# A helical minibinder against a bacterial VOC domain

Our starting design is an 81-residue helical minibinder that lays its second helix across the strands of a bacterial VOC domain-containing protein, with the first and fourth helices on either side.

Target: MGAHVIHFEVVGKDGPALQSFYSKVFDWTLDTNNPGGYGMYRPGDGEGIAGGIGASQDGGPGHVTFYVHAEDPEATLRRVEAAGGRVLMPLTEIAPETTIALFADPEGHVVGLM

Starting design: MTEEERVNKYAKILENMIKASAGNPTVTRIVMTLIIISAMYFTKSESKKIYKKLIKFLDESDFEEDFKEKYRKVLKKVLAN

Modelled complex:
């Protein structure tokens, strides 16, 4: 069985409006208790993927991306490059027990690895 | 690990993330979000020291002013709360 997507991210120009949209459409409850008001979604009783919905901090157009879990992230990053992708940010411990990397696929889409 | 050691470690890590984002607007926006989220993992004392080090790093850097100002806005936001 292949690696799992474990987190998604939706970033846009008007974070609160975007958060309201997803909350109204899908009955999501978003946790915004952080300095930037980034809306954290966690699936409730069922299977699902956790994620975040928020504002681009620079007022730009934002993006939609996702993070894939890798048991051996260094080996996975080597496979990314061998397959025509490019590592944009190497494995980085952004907080205790949280390490991520960012890569570009062959068409330049930025995707996360955890 | 002492507070000073953690502050120095994470300040360096965040500096490197800022460097990695240069030239890629999507990576820049992701890193700005990660800075906001990282504040949840530091004490108020650590946050103050880490993010002030990042402002000094930006002030001493040769990055374009628009790039630096985007990060300064985020850093001021996390320092305020």
């Amino acid at each position: 069985m292949g690696a799992h997507v474990i987190h998604f991210e939706v970033v846009g120009k008007d974070g609160p409006a975007l958060q309201s949209f997803y909350s109204k459409v899908f009955d999501w409850t978003l946790d915004t208790n952080n300095p930037g008001g980034y809306g954290m979604y966690r699936p409730g009783d069922g299977e699902g993927i956790a994620g975040g919905i928020g504002a681009s901090q620079d007022g730009g157009p934002g993006h939609v991306t996702f993070y894939v879990h890798a048991e051996d992230p260094e080996a996975t990053l080597r496979r990314v490059e061998a397959a025509g992708g490019r590592v944009l940010m190497p494995l980085t411990e952004i907080a205790p027990e949280t390490t991520i990397a960012l890569f570009a696929d062959p068409e330049g889409h930025v995707v996360g690895l955890m | 690990m002492t507070e000073e050691e953690r502050v120095n470690k994470y300040a360096k890590i965040l500096e490197n993330m800022i460097k990695a984002s240069a030239g890629n607007p999507t990576v820049t926006r992701i890193v700005m979000t990660l800075i906001i989220i990282s504040a949840m993992y530091f004490t108020k004392s650590e946050s103050k020291k880490i993010y002030k080090k990042l402002i000094k790093f930006l002030d001493e850097s040769d990055f374009e002013e628009d790039f630096k100002e985007k990060y300064r806005k985020v850093l001021k936001k996390v320092l305020a709360n």

Helix 1 follows the target from Met89 to Ala95. Helix 2 rests against the target's Leu102, Ile100 and Tyr38, while helix 4 meets the loops carrying Pro35 and Asp58. All structures and outcomes here are model predictions, and experiments might show something different. Each step makes substitutions in the current lead, initially this design.

## Helix 2 and its neighbours

We begin with A20F, I30L and K70H. Ala20 touches the target's Met89, Ile30 sits against His63 and Leu102, and Lys70 forms a salt bridge with Asp58. For this trio, the model expects binding to hold. Phe20 adds the target's Pro90 and Leu30 adds Val110, but His70 gives up the salt bridge, so gains and losses may cancel.

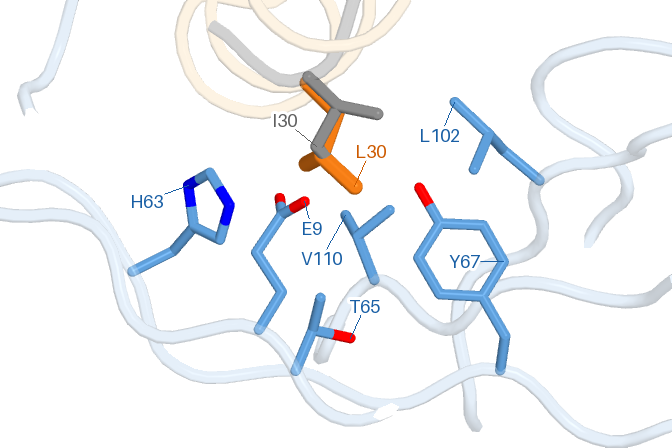
I30L near the target's His63, Leu102 and Val110, with the old side chain gray, the new one orange and target residues blue. Here and below, any dashes link polar atoms that lie close in one sampled model; some don't hold up in repeat predictions, and the text doesn't count them.

Next come I37V, where isoleucine meets the target's Tyr38 and Met40, and Y41T, where tyrosine covers Ala95 and Pro96. The variant's predicted grip is no tighter or looser than before. Val37 keeps both partners, while Thr41 loses Pro96, which the binder's Tyr10 picks up. Bulk seems dispensable here.

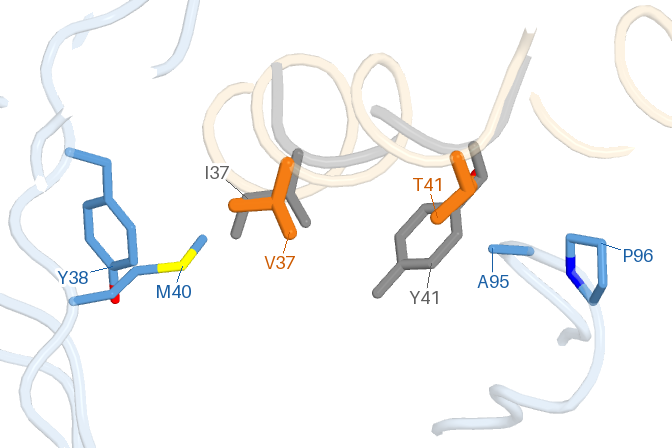
I37V and Y41T with the target's Tyr38, Met40, Ala95 and Pro96.

Now take N24Q, L34E and K70G. Asn24 grazes the target's Leu88, Leu34 nestles against Ile94 and Ile100, and Lys70 pairs with Asp58. With the current lead as the baseline, these lower predicted affinity. Gln24 hydrogen-bonds to the backbone of the target's Leu88, but Gly70 loses contact, and Glu34 brings negative charge into a greasy patch near the target's Glu9. Repulsion plausibly contributes.

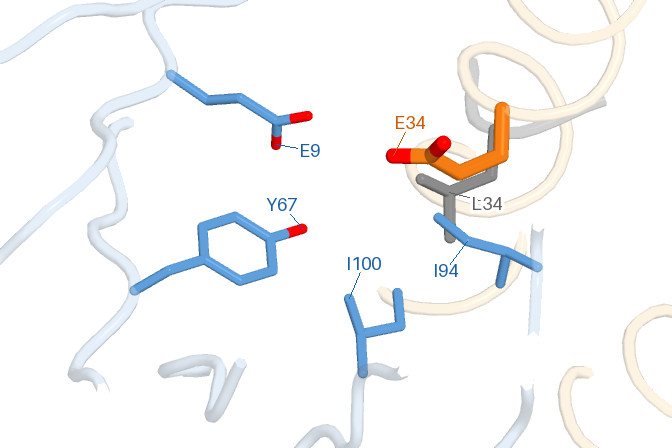
L34E among the target's Glu9, Tyr67, Ile94 and Ile100.

The next step combines V27S, M32A and I37E. Val27 contacts the target's Leu88, Leu102 and Val110, Met32 lies along Gln57 and Asp58, and Ile37 meets Tyr38 and Met40. Carrying these, the design is predicted to be a much weaker binder than the current lead. Ser27 nearly leaves its hydrophobic patch, and Ala32 loses Asp58. Glu37 hydrogen-bonds to the target's Tyr38 but approaches the like-charged Glu9. Lost packing and repulsion probably add up.

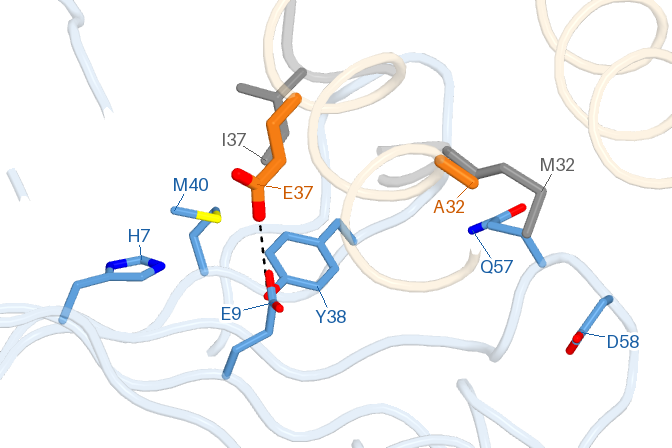
I37E and M32A with the target's Glu9, Tyr38, Met40, Gln57 and Asp58.

A20M, V27L and L34F enlarge the side chains facing the target's Met89, its Leu88 patch, and Ile94 and Ile100, respectively. What they produce in the model is weaker binding. Met20 reaches Pro90 and Phe34 keeps its partners, but Leu27 loses Leu102 and Val110. Shape may matter here as much as greasiness.

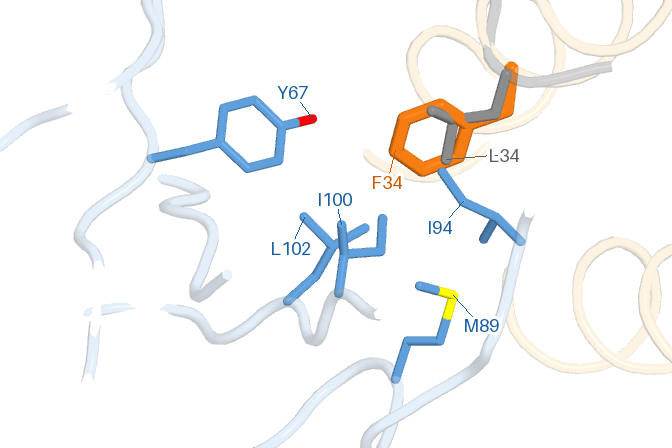
L34F beside the target's Tyr67, Met89, Ile94, Ile100 and Leu102.

K9R changes a lysine paired with the target's Glu93, and L34I changes the leucine against Ile94 and Ile100. The model expects binding to stay level. Arg9 preserves the salt bridge, and Ile34 keeps Ile94 while losing Ile100. Similar size and chemistry apparently suffice, and the starting design remains the current lead.

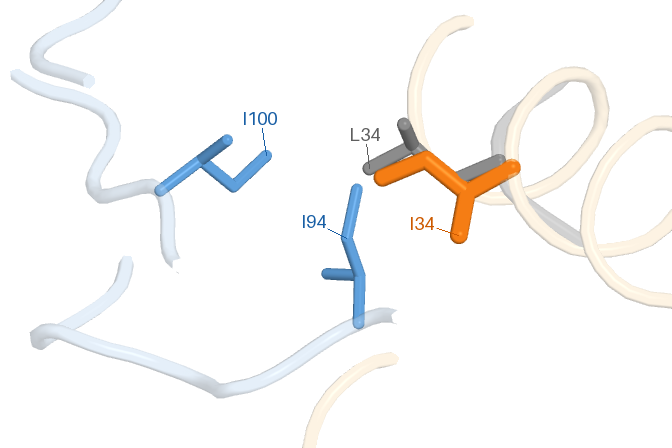
L34I with the target's Ile94 and Ile100.

## The Met89 edge and the middle of helix 2

A20Y, on its own, replaces the methyl group touching the target's Met89. This variant's computed grip is tighter than before, and it becomes the current lead. Tyr20 spans Met89 and Pro90, while the binder's Tyr10 gains Ile94 and Pro96. A ring covering more nonpolar surface is the likely benefit. Phenylalanine and methionine also reach Pro90 without an overall gain, but their accompanying substitutions could mask one.

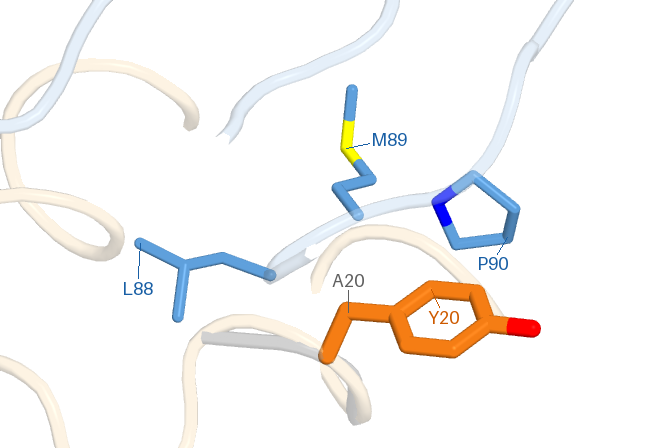
A20Y beside the target's Leu88, Met89 and Pro90.

Then come I30K and M32Q. Ile30 now touches the target's His63, Leu102 and Val110, and Met32 lies against Gln57 and Asp58. Relative to the current lead, the pair sharply lowers predicted affinity. Lys30 does form a salt bridge with the target's Glu9, but burying a charge in hydrophobic surroundings may cost more than that repays. Gln32 also loses Asp58, and the binder's Arg29 loses its salt bridge, so the cause may be shared.

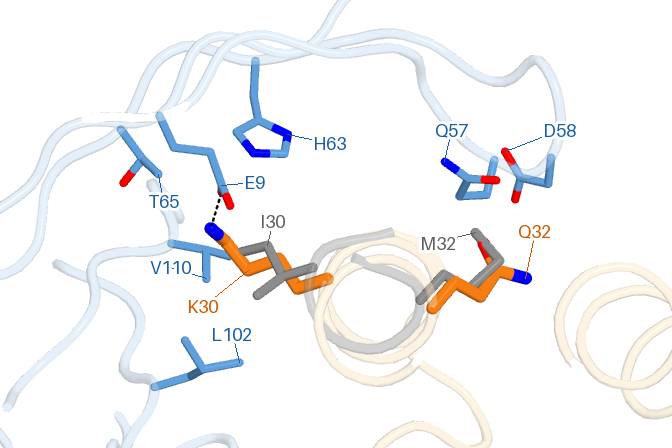
I30K and M32Q with the target's Glu9, Gln57, Asp58, His63, Leu102 and Val110.

I37M revisits the isoleucine on the target's Tyr38 and Met40. Carrying it, the design is probably no different a binder from the current lead. Methionine keeps both contacts and extends to the target's Asn34, extra reach that seems to count for little.

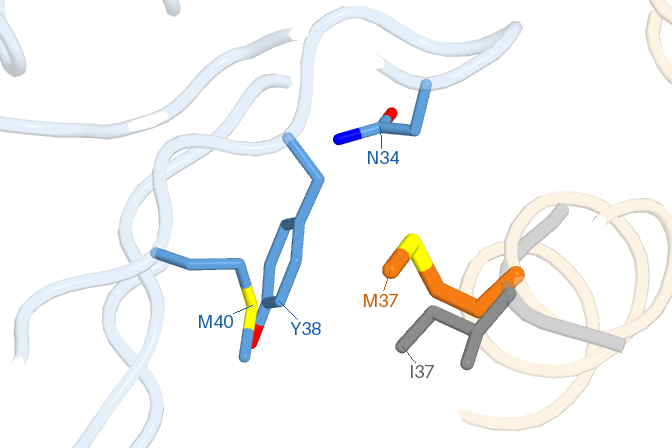
I37M with the target's Asn34, Tyr38 and Met40.

Y20F removes the hydroxyl from the ring on the target's Met89 and Pro90, while K77P replaces a lysine hydrogen-bonded to Gln57. The predicted result is weaker binding. Phe20 keeps both partners, whereas Pro77 has no stable contact. Proline also disrupts helices, making it the likelier cause, though the hydroxyl is not tested separately.

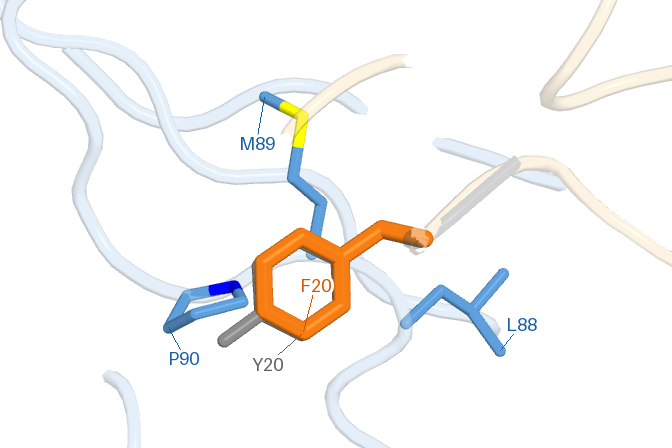
Y20F beside the target's Leu88, Met89 and Pro90.

## Around the target's Ile94 and Tyr38

Consider L14Y and T33N. Leu14 makes no lasting contact, and Thr33 rests on the target's Tyr38. For this pair, the model expects binding to rise, and both are carried forward. Tyr14 lies against the target's Ile94 and hydrogen-bonds to its backbone, while Asn33 hydrogen-bonds to Gln57. The binder's Arg29 trades its Asp58 salt bridge for hydrogen bonds to the Gly62 backbone and His63. Any of these new polar links could contribute.

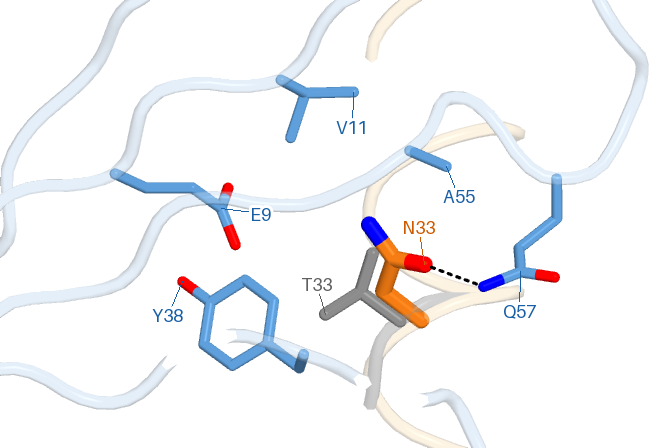
T33N near the target's Glu9, Tyr38 and Gln57.

T26V, R29A and N33R follow. Thr26 touches the target's His63 and Val110, while Arg29 and Asn33 make the hydrogen bonds just described. The variant's modelled grip is tighter, making it the current lead. Val26 offers the same partners a nonpolar surface, and Ala29 only brushes His63. Arg33 lies against the target's Tyr38, hydrogen-bonds to Tyr67 and forms a salt bridge with Glu9. That network looks well suited to the acid, but we cannot divide the credit.

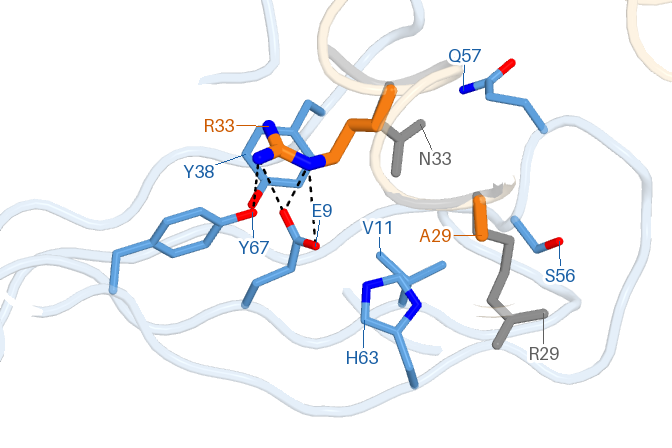
N33R and R29A with the target's Glu9, Tyr38, Gln57, His63 and Tyr67.

## Along helix 2 and its flanks

M40V shortens the binder's methionine resting on the target's Pro35. Against the current lead, it keeps predicted affinity at baseline. Valine merely skims the target's Asn34 and Pro35, suggesting that this contact contributes little.

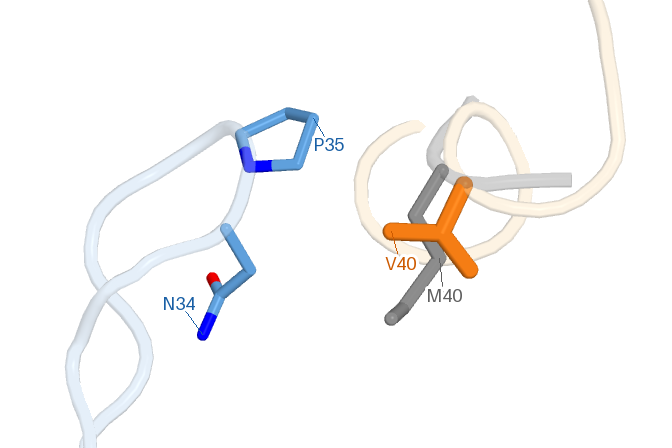
M40V beside the target's Asn34 and Pro35.

N24R and I37F come together. Asn24 grazes the target's Leu88 and Val110, and Ile37 now touches Asn34, Tyr38 and Met40. Carrying both, the design probably binds much like the current lead. Phe37 keeps the same partners. Arg24 hydrogen-bonds to the backbone of the target's Leu88 but nears the positive Arg86, perhaps offsetting that gain.

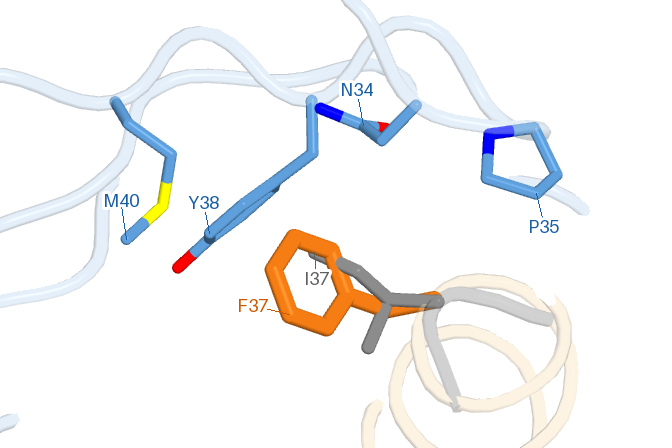
I37F with the target's Asn34, Pro35, Tyr38 and Met40.

Y14H changes the ring on the target's Ile94, and I37A trims the side chain against Asn34, Tyr38 and Met40. What they produce, by prediction, is essentially unaltered binding. His14 retains the backbone hydrogen bond without the packing, and Ala37 loses its contacts. The binder's Ser38 loses its hydrogen bond to Ile94, while its Phe42 gains Pro96. The contacts don't fully explain such tolerance.

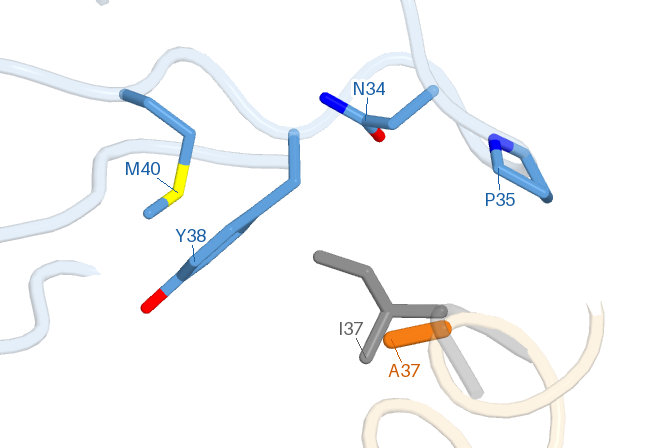
I37A with the target's Asn34, Pro35, Tyr38 and Met40.

Now take Y20I, N24F and M40W. Tyr20 covers the target's Met89 and Pro90, Asn24 skims Leu88 and Val110, and the binder's Met40 touches Pro35. The model expects binding to fall. Phe24 settles against the target's Arg86 and Leu88, and Trp40 adds Asn34, but Ile20 loses Pro90. That fits a preference for a ring at position 20, though contacts also slip at the binder's Val27 and Ser38.

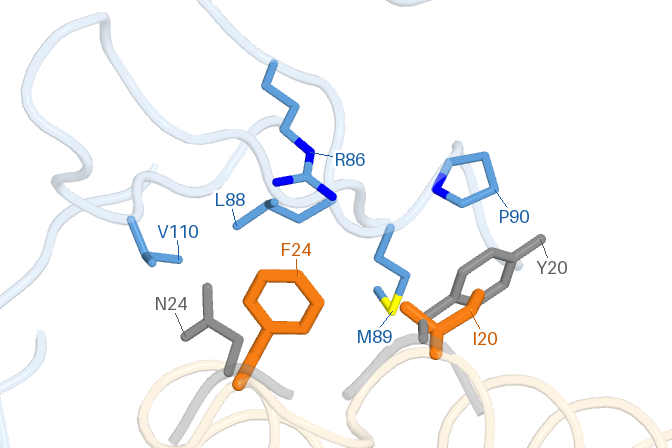
Y20I and N24F with the target's Arg86, Leu88, Met89, Pro90 and Val110.

With T28I, R33I and E64D, Thr28 and Glu64 have no stable target contact, while Arg33 engages the target's Glu9, Tyr38 and Tyr67. The variant's predicted grip is about the same as before. Ile28 brushes the target's Asp58, Asp64 stays clear, and Ile33 keeps only Tyr38. So arginine's polar network appears dispensable, perhaps because nonpolar packing compensates.

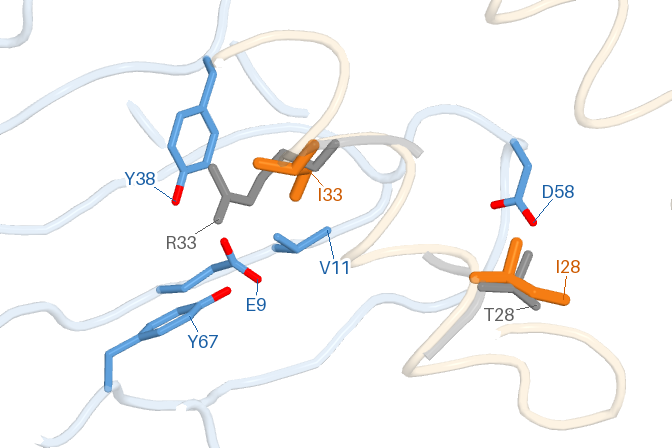
R33I and T28I with the target's Glu9, Tyr38, Asp58 and Tyr67.

## What this target wants

The best design overall carries L14Y, A20Y, T26V, R29A and T33R, the last reached by way of asparagine. It is predicted to bind far better than the start, with a confidently modelled interface.

Final design: MTEEERVNKYAKIYENMIKYSAGNPVVTAIVMRLIIISAMYFTKSESKKIYKKLIKFLDESDFEEDFKEKYRKVLKKVLAN

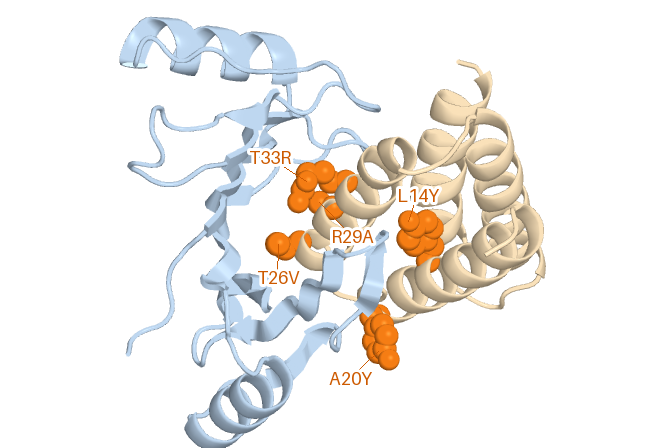
The whole final complex, with the target pale blue, the binder pale orange and side chains that differ from the start as orange spheres.

The predictions favor a nonpolar centre on the binder's helix 2: valine at 27 against the target's Leu88 and Val110, isoleucine or leucine at 30 against His63 and Leu102, and leucine or isoleucine at 34 against Ile94. Met32 seems worth keeping, since both large predicted losses involve replacing it.

On helix 1, they favor tyrosine at 20 over the target's Met89 and Pro90, the only gain traced to a single substitution. Tyrosine or histidine at 14 can hydrogen-bond to the Ile94 backbone, and a positive side chain at 9 pairs with Glu93. The binder's Tyr10 and Met17 also line this edge but are never varied.

Val26, Ala29 and Arg33 are favored as a group, although isoleucine can serve at 33. Position 37 accepts nonpolar side chains from alanine to phenylalanine, and 40 and 41 tolerate smaller ones.

The things to avoid, all inferred from combined substitutions, are acids at 34 or 37 near the target's Glu9, lysine at 30, serine or leucine at 27, phenylalanine at 34, isoleucine at 20 and proline in helix 4.